Fitting an antibody Fv to a thermonuclease family protein

How can one binding surface suit both charged groups, which are costly to pull out of water, and nonpolar groups, which favor being covered? That is the problem posed by this site on a thermonuclease family protein from Sphingomonadaceae, where the two kinds lie side by side.

The target, possibly one domain of the full protein: MSSCHAIDGDTLRCGEERIRLVGIDAPELPGHCRPGRMCAPGDPYAATSGLSDMVRSTMPIQRYGVDKYGRTIAALEGTQGDLSCAQLRDGNAIYKPQWDDRLHVARTCPGAMKV

The starting Fv: VH: QVQLQQSGAELVKPGASVKLSCKASGYTDDYRYVYWVKQRPGQGLEWIGEINPDFGDTNFNEKFKSKATLTVDKSSSTAYMQLSSLTSEDSAVYYCTRSSVLDYWGQGTLVTVSA VL: DIQMTQSPASLSVSVGETVTITCRASENVTLVVAWYQQKQGKSPQLLVYAASYLADGVPSRFSGSGSGTQYSLKINSLQSEDFGSYYCQHLDIHSWTFGGGTKLEIK

Folding the sequences together gives this model.
Amino acid sequence: MSSCHAIDGDTLRCGEERIRLVGIDAPELPGHCRPGRMCAPGDPYAATSGLSDMVRSTMPIQRYGVDKYGRTIAALEGTQGDLSCAQLRDGNAIYKPQWDDRLHVARTCPGAMKV
Amino acid sequence: QVQLQQSGAELVKPGASVKLSCKASGYTDDYRYVYWVKQRPGQGLEWIGEINPDFGDTNFNEKFKSKATLTVDKSSSTAYMQLSSLTSEDSAVYYCTRSSVLDYWGQGTLVTVSA
Amino acid sequence: DIQMTQSPASLSVSVGETVTITCRASENVTLVVAWYQQKQGKSPQLLVYAASYLADGVPSRFSGSGSGTQYSLKINSLQSEDFGSYYCQHLDIHSWTFGGGTKLEIK
């Protein structure tokens, strides 16, 4: 997967494709956490910057499906290994077991799962 | 917040087909697959297969590939499973379930195959 | 294919006792083991995912553990609402495998 840049702490745009990282929820940018939604705590700018710093020019990808917004649900491997796992280890996202397709995060980094 | 409503019990003859439904209500935005599970009386649970309700892609347990057909109606948020060439071995409760960890279950549909 | 052998098949116990149910995988598995409770006439409910993480709303008297081929569900200080059937489950990339179940009955 090539030509990627971080949009927020759990989403990338890679050319025309939007990639949603499997199994995690990152803090929302200001004004994007709707009332009544359980949004991830933390600094959305730090989460976005942290993801951006780990992007490589070409990244291995495992696709799991497409959500109703047209985003590809996937695992990407960046400079620090699996990007979902790295965001969890850095405190830039929380683990969402309901979003962990084929339990990718649980298989890859069981020690990084924090609720 | 997600509720799965399944169709009512079926009494059918051997050799017939039956079509079971699973209607989702509530918040479904982050859940990609509807999973189907079989439970015969006094026996355990068997995974049948899964379908993405937004795009119709499927994965099956090999055991059930020729027995079950999975479809969706996106406009009504309803997934369907058709069971064909029914035998007494198909008499069971059939569940639909959602999320990557199967934490939302329908109430089950009893199918009885009787001469 | 990976087989999940669950034991015991049934157990008669009293309220307040501590119960352990086990699942043995036919080969090493990667902590992707779940446990479900099914009360008579009801659908299954998730108790534990990823071997040891409690699902939301599950009482802390439930705990899961294990690695490799051996996995366990423990119920401390059994309550009257805990009677029913329990199933382990393993997710492979290509298949989902459930254990044979354990029926937990009032003594």

Every structure and every verdict on binding here comes from computation, with nothing measured. Binder residues are marked VH or VL, and numbering runs sequentially along each chain rather than following an antibody scheme.

Problem: Does VH Y31->R hurt the starting design's predicted binding?

Solution: Yes, badly. The CDR-H1 tyrosine rests against target Q98, and with arginine the Fv cannot be placed reliably. A flexible, positive side chain is probably a poor replacement for the ring, so tyrosine stays.

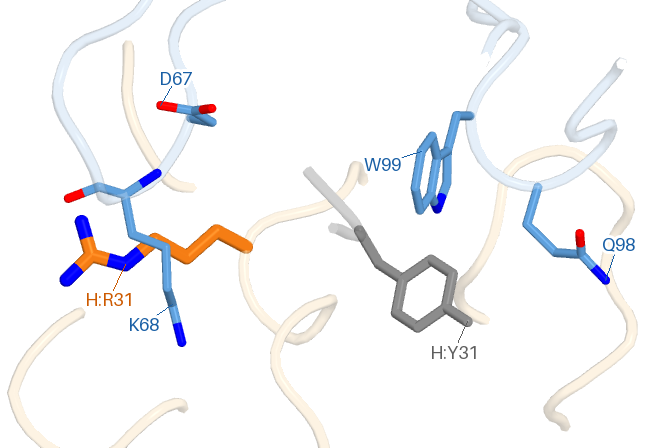
VH Y31->R laid onto the earlier pose, with the old side chain gray, the new one orange and target D67, K68, Q98 and W99 blue. These views use one predicted model apiece and draw its polar contacts as dashes; the text counts only contacts that most of the models share.

Problem: Does VH S99->L sacrifice modelled binding strength?

Solution: Yes, a great deal of it. This CDR-H3 serine also lies against target Q98, and the leucine variant yields no dependable complex. The larger side chain may not fit, and serine is kept.

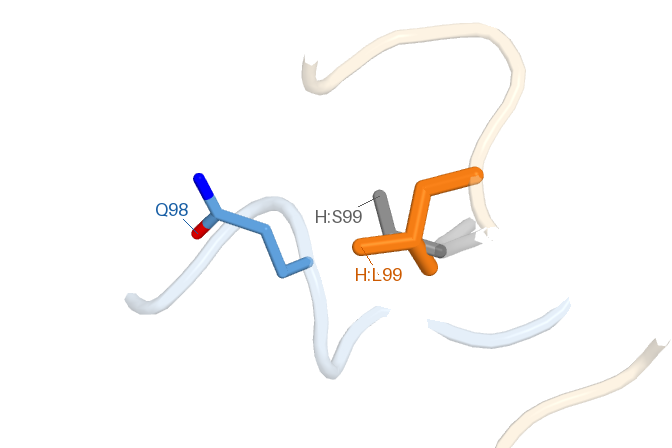
VH S99->L laid onto the earlier pose, beside target Q98.

Problem: How would you describe the predicted impact of VH N52->S + VH S99->G on binding?

Solution: Strongly negative. VH N52 in CDR-H2 only grazes target V66, while VH S99 meets target Q98, and the variant has no trustworthy pose. Setbacks with both leucine and glycine hint that serine suits VH 99, although the CDR-H2 substitution may share the blame. Neither is kept.

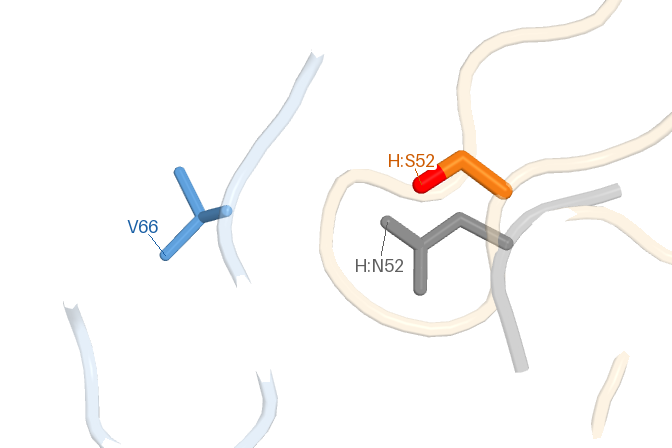
VH N52->S laid onto the earlier pose, beside target V66.

Problem: Does VH D30->L + VH F55->R reduce the expected affinity?

Solution: Yes, sharply. VH D30 in CDR-H1 sits against target W99, and VH F55 in CDR-H2 covers target V66. The pair reverses the polarity of both positions, but with no reliable new complex their effects cannot be separated. The starting design stands.

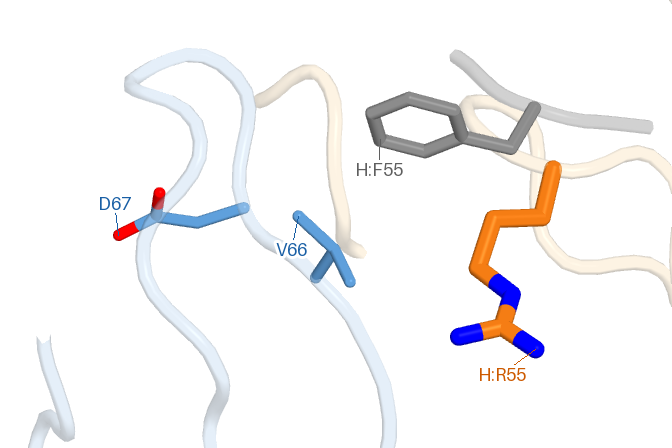
VH F55->R laid onto the earlier pose, near target V66 and D67.

Problem: True or false: the VL L91->D variant is predicted to bind less tightly than the best design so far.

Solution: False; it is predicted to bind far more tightly. The CDR-L3 leucine leans on target R102 and L103, whereas aspartate forms a salt bridge with target R102 and a backbone hydrogen bond with target R107. VL T30 also comes to rest on target R107.

Elsewhere, VH D30 leaves target W99, VH R32 leaves target I73, and VH S100 loses a hydrogen bond to the backbone of target Q98. Placing a negative charge near the arginines apparently outweighs these losses. This becomes the best design so far.

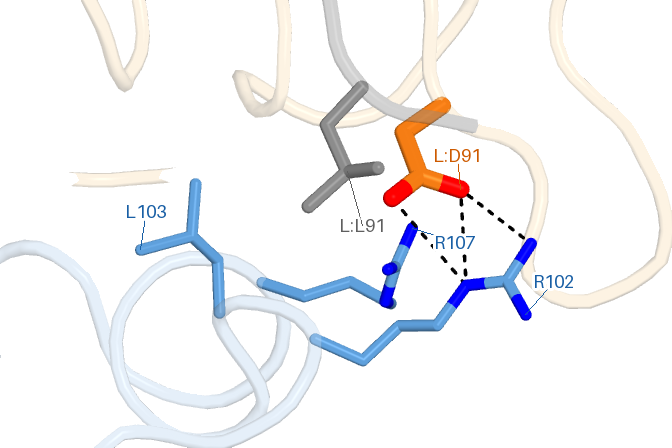
VL L91->D with target R102, L103 and R107.

Problem: Does VL V32->D + VL Y49->L hurt computed binding?

Solution: Yes, severely. VL V32 in CDR-L1 nestles against target L103 and R107, and the framework residue VL Y49 brushes target P97 and L103. No convincing pose emerges for the variant. Aspartate may be unwelcome beside the target leucine despite the nearby arginine, but losing the tyrosine could matter as much. Both substitutions are dropped.

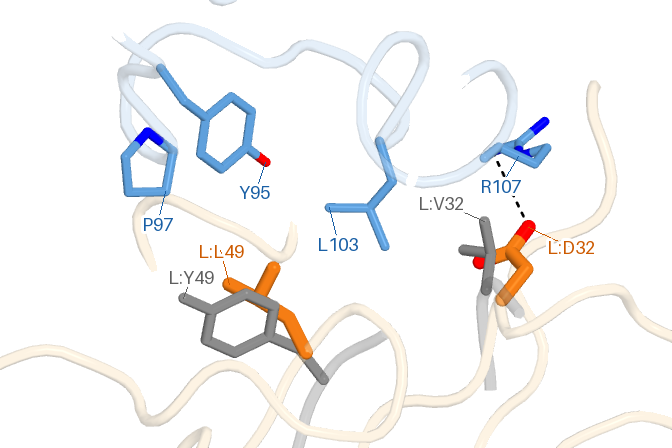
VL V32->D + VL Y49->L with target Y95, P97, L103 and R107.

Problem: Does VH D29->E sacrifice predicted binding strength?

Solution: No, it is roughly preserved. Either acid at this CDR-H1 position lies against target K68, so the extra methylene seems to add little. Aspartate remains.

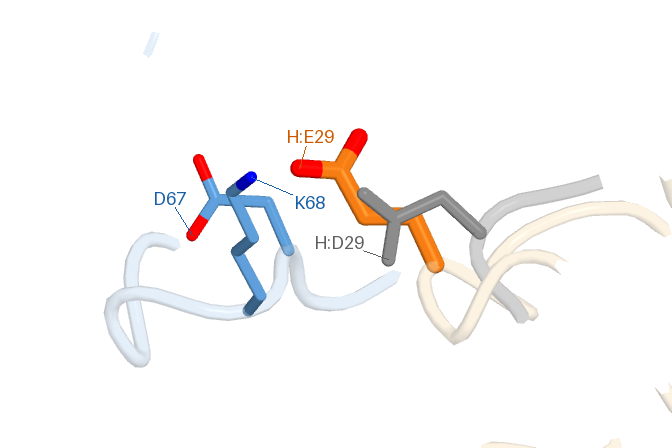
VH D29->E with target D67 and K68.

Problem: How would you describe the impact of VL Y49->G on modelled binding?

Solution: Negative, by a wide margin. The tyrosine only skims target P97 and L103, and glycine makes no lasting contact. VL A50 now meets target M113 and VL D91 meets target L103, while VH F55 loses target V66 and VL T30 loses target R107. Such scattered changes suggest that the ring helps set how the whole Fv sits. It is retained.

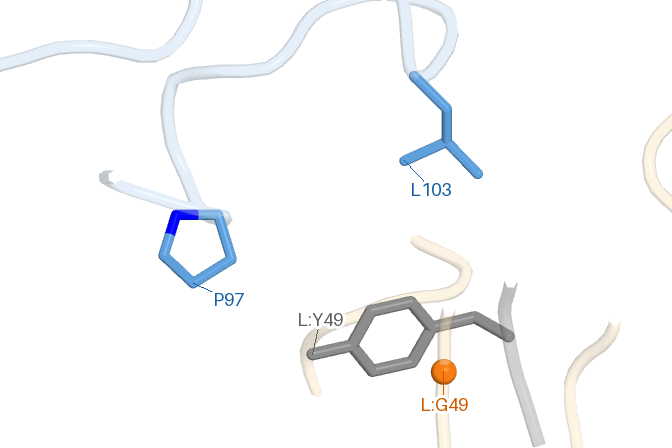
VL Y49->G with target P97 and L103.

Problem: Does VH L102->I + VL T30->S reduce the computed affinity?

Solution: Yes, it does. In CDR-H3, isoleucine contacts target Q98 as leucine does. In CDR-L1, serine hardly reaches target R107, against which threonine packs. The missing methyl group is a plausible cause, though the change in branching at VH 102 may contribute. Neither is carried forward.

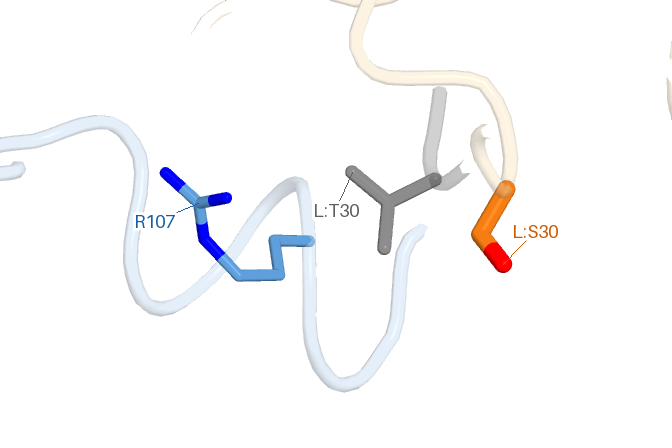
VL T30->S with target R107.

Problem: True or false: the VH Y35->I + VL V32->F variant is expected to bind less tightly than the best design so far.

Solution: True, and the predicted loss is large. VH Y35 in CDR-H1 lightly touches target R102, VL V32 fits against target L103 and R107, and the variant cannot be positioned with confidence. Phenylalanine may crowd the valine's space, but the loss of VH Y35 clouds that reading. Both original residues stay.

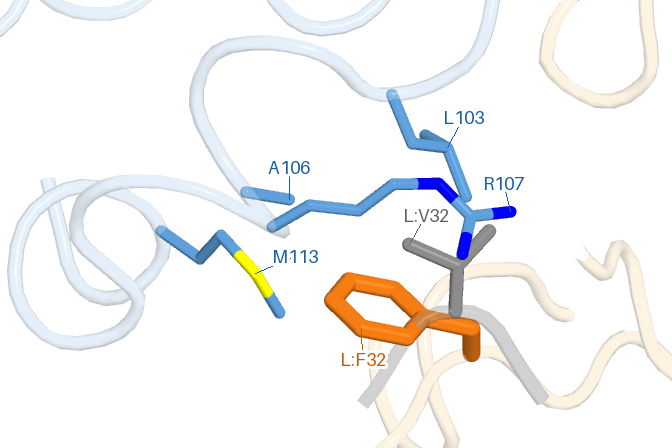
VL V32->F with target L103, A106, R107 and M113.

Problem: Does VH F55->Y + VL I93->E hurt predicted binding?

Solution: No, it helps. VH F55 by now lies along the target strand from R63 to V66, and tyrosine keeps the stretch from R63 to G65. In CDR-L3, glutamate preserves isoleucine's backbone hydrogen bond with target R102 and its packing against target R107. It adds a salt bridge to target R107 and a hydrogen bond to target Y64.

Those polar contacts offer a likely explanation, although neither substitution is tested alone. Both enter the best design so far.

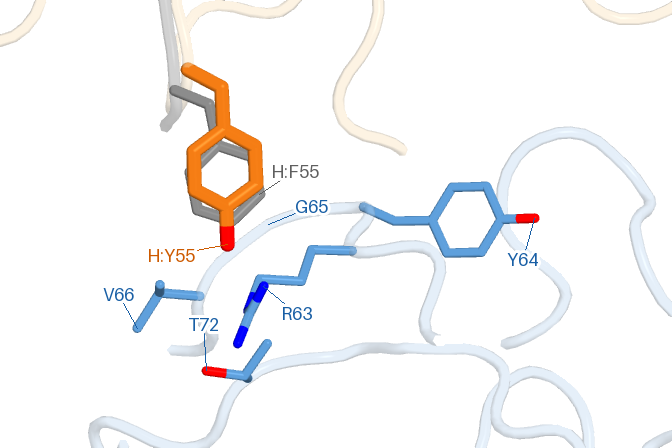
VH F55->Y with target R63, Y64, G65, V66 and T72.

Problem: In this new setting, does VH D29->E sacrifice expected binding strength?

Solution: No, it is again about the same. Aspartate now just grazes target K68, glutamate reaches it more fully, and VH L102 gains contact with target Q98. The added contact brings no clear benefit, so aspartate stays.

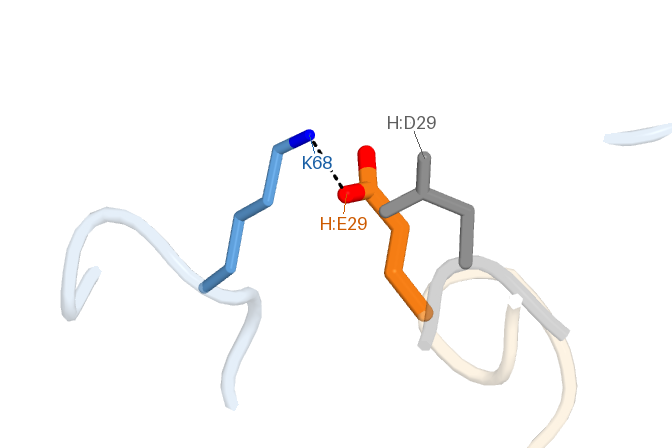
VH D29->E with target K68.

Problem: How would you describe the computed impact of VH N52->L + VH P53->T on binding?

Solution: Positive. In CDR-H2, asparagine's hydrogen bond to the backbone of target Y64 gives way to leucine packing against that residue. VH Y33 also settles on target Y64, and VH L102 on target Q98. Neither proline nor threonine at VH 53 holds a steady target contact.

Nonpolar cover may suit the target tyrosine, and removing proline may let the loop adjust, so the credit belongs to the pair. Both are carried forward.

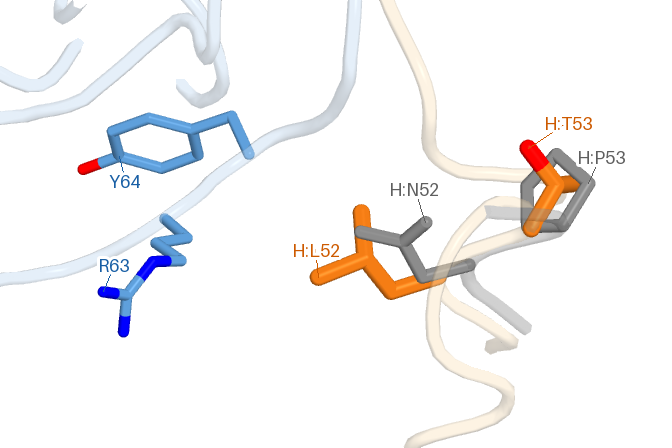
VH N52->L + VH P53->T with target R63 and Y64.

Problem: Does VL Y49->E reduce the modelled affinity?

Solution: Yes, greatly. The tyrosine now presses against target L103, and glutamate leaves no credible complex. A charge probably suits that nonpolar neighbor poorly, but the glycine result suggests that losing the ring is costly in itself. Tyrosine is kept.

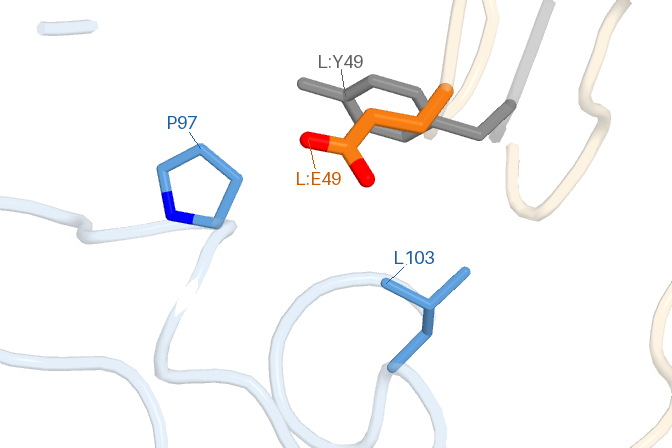
VL Y49->E with target P97 and L103.

Problem: True or false: the VH Y31->F variant is predicted to bind less tightly than the best design so far.

Solution: True. The tyrosine hydrogen-bonds to the backbone of target P97 and Q98 and lies against target Q98 and D101, whereas phenylalanine keeps no stable contact. VH Y35 also loses its hydrogen bond to target R102, and VH Y55 its contact with target Y64. The hydroxyl appears to anchor the ring, and the substitution is set aside.

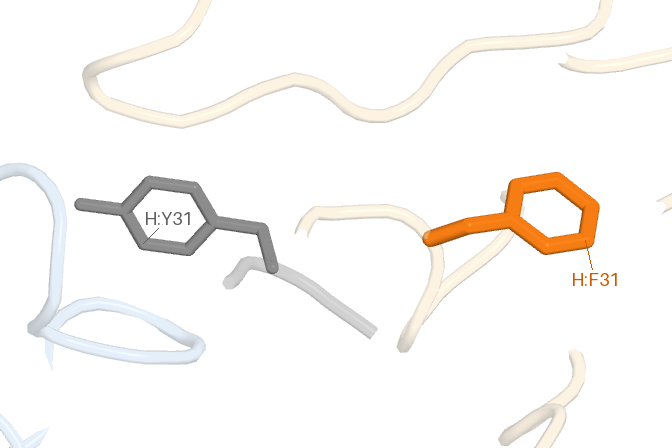
VH Y31->F, with the old binder laid onto the new pose and no target residue close enough to draw.

The best design overall carries VL L91->D + VH F55->Y + VL I93->E + VH N52->L + VH P53->T. It is predicted to bind far better than the start, and its interface is modelled with confidence.

Its sequence: VH: QVQLQQSGAELVKPGASVKLSCKASGYTDDYRYVYWVKQRPGQGLEWIGEILTDYGDTNFNEKFKSKATLTVDKSSSTAYMQLSSLTSEDSAVYYCTRSSVLDYWGQGTLVTVSA VL: DIQMTQSPASLSVSVGETVTITCRASENVTLVVAWYQQKQGKSPQLLVYAASYLADGVPSRFSGSGSGTQYSLKINSLQSEDFGSYYCQHDDEHSWTFGGGTKLEIK

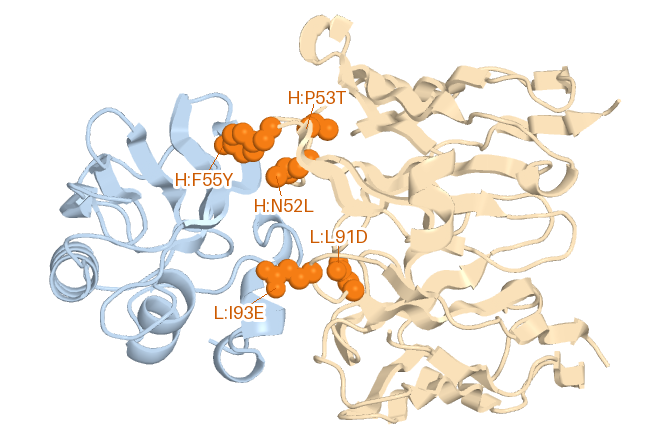
The whole final complex, with the target pale blue, the binder pale orange and the side chains that differ from the start as orange spheres.

What does this target want from a binder? The predictions favor acidic side chains facing target R102 and R107. The clearest case is VL D91, which bridges both in the final complex, supported by VH E50 at target R102. VL E93 touches both, although its own salt bridge does not persist.

Around these charges, the predictions favor nonpolar and aromatic packing: VL V32 and VL Y49 against target L103, and VH Y33, VH L52 and VH Y55 around target Y64. At VH 31 they favor tyrosine, whose hydroxyl can reach the target backbone.

They argue against replacing VH Y31 or VL Y49, or putting leucine at VH 99. Charge or bulk at VL 32 and a smaller side chain at VL 30 also look unfavorable, though that evidence comes only from paired substitutions. Lengthening the acid at VH 29 offers no predicted gain.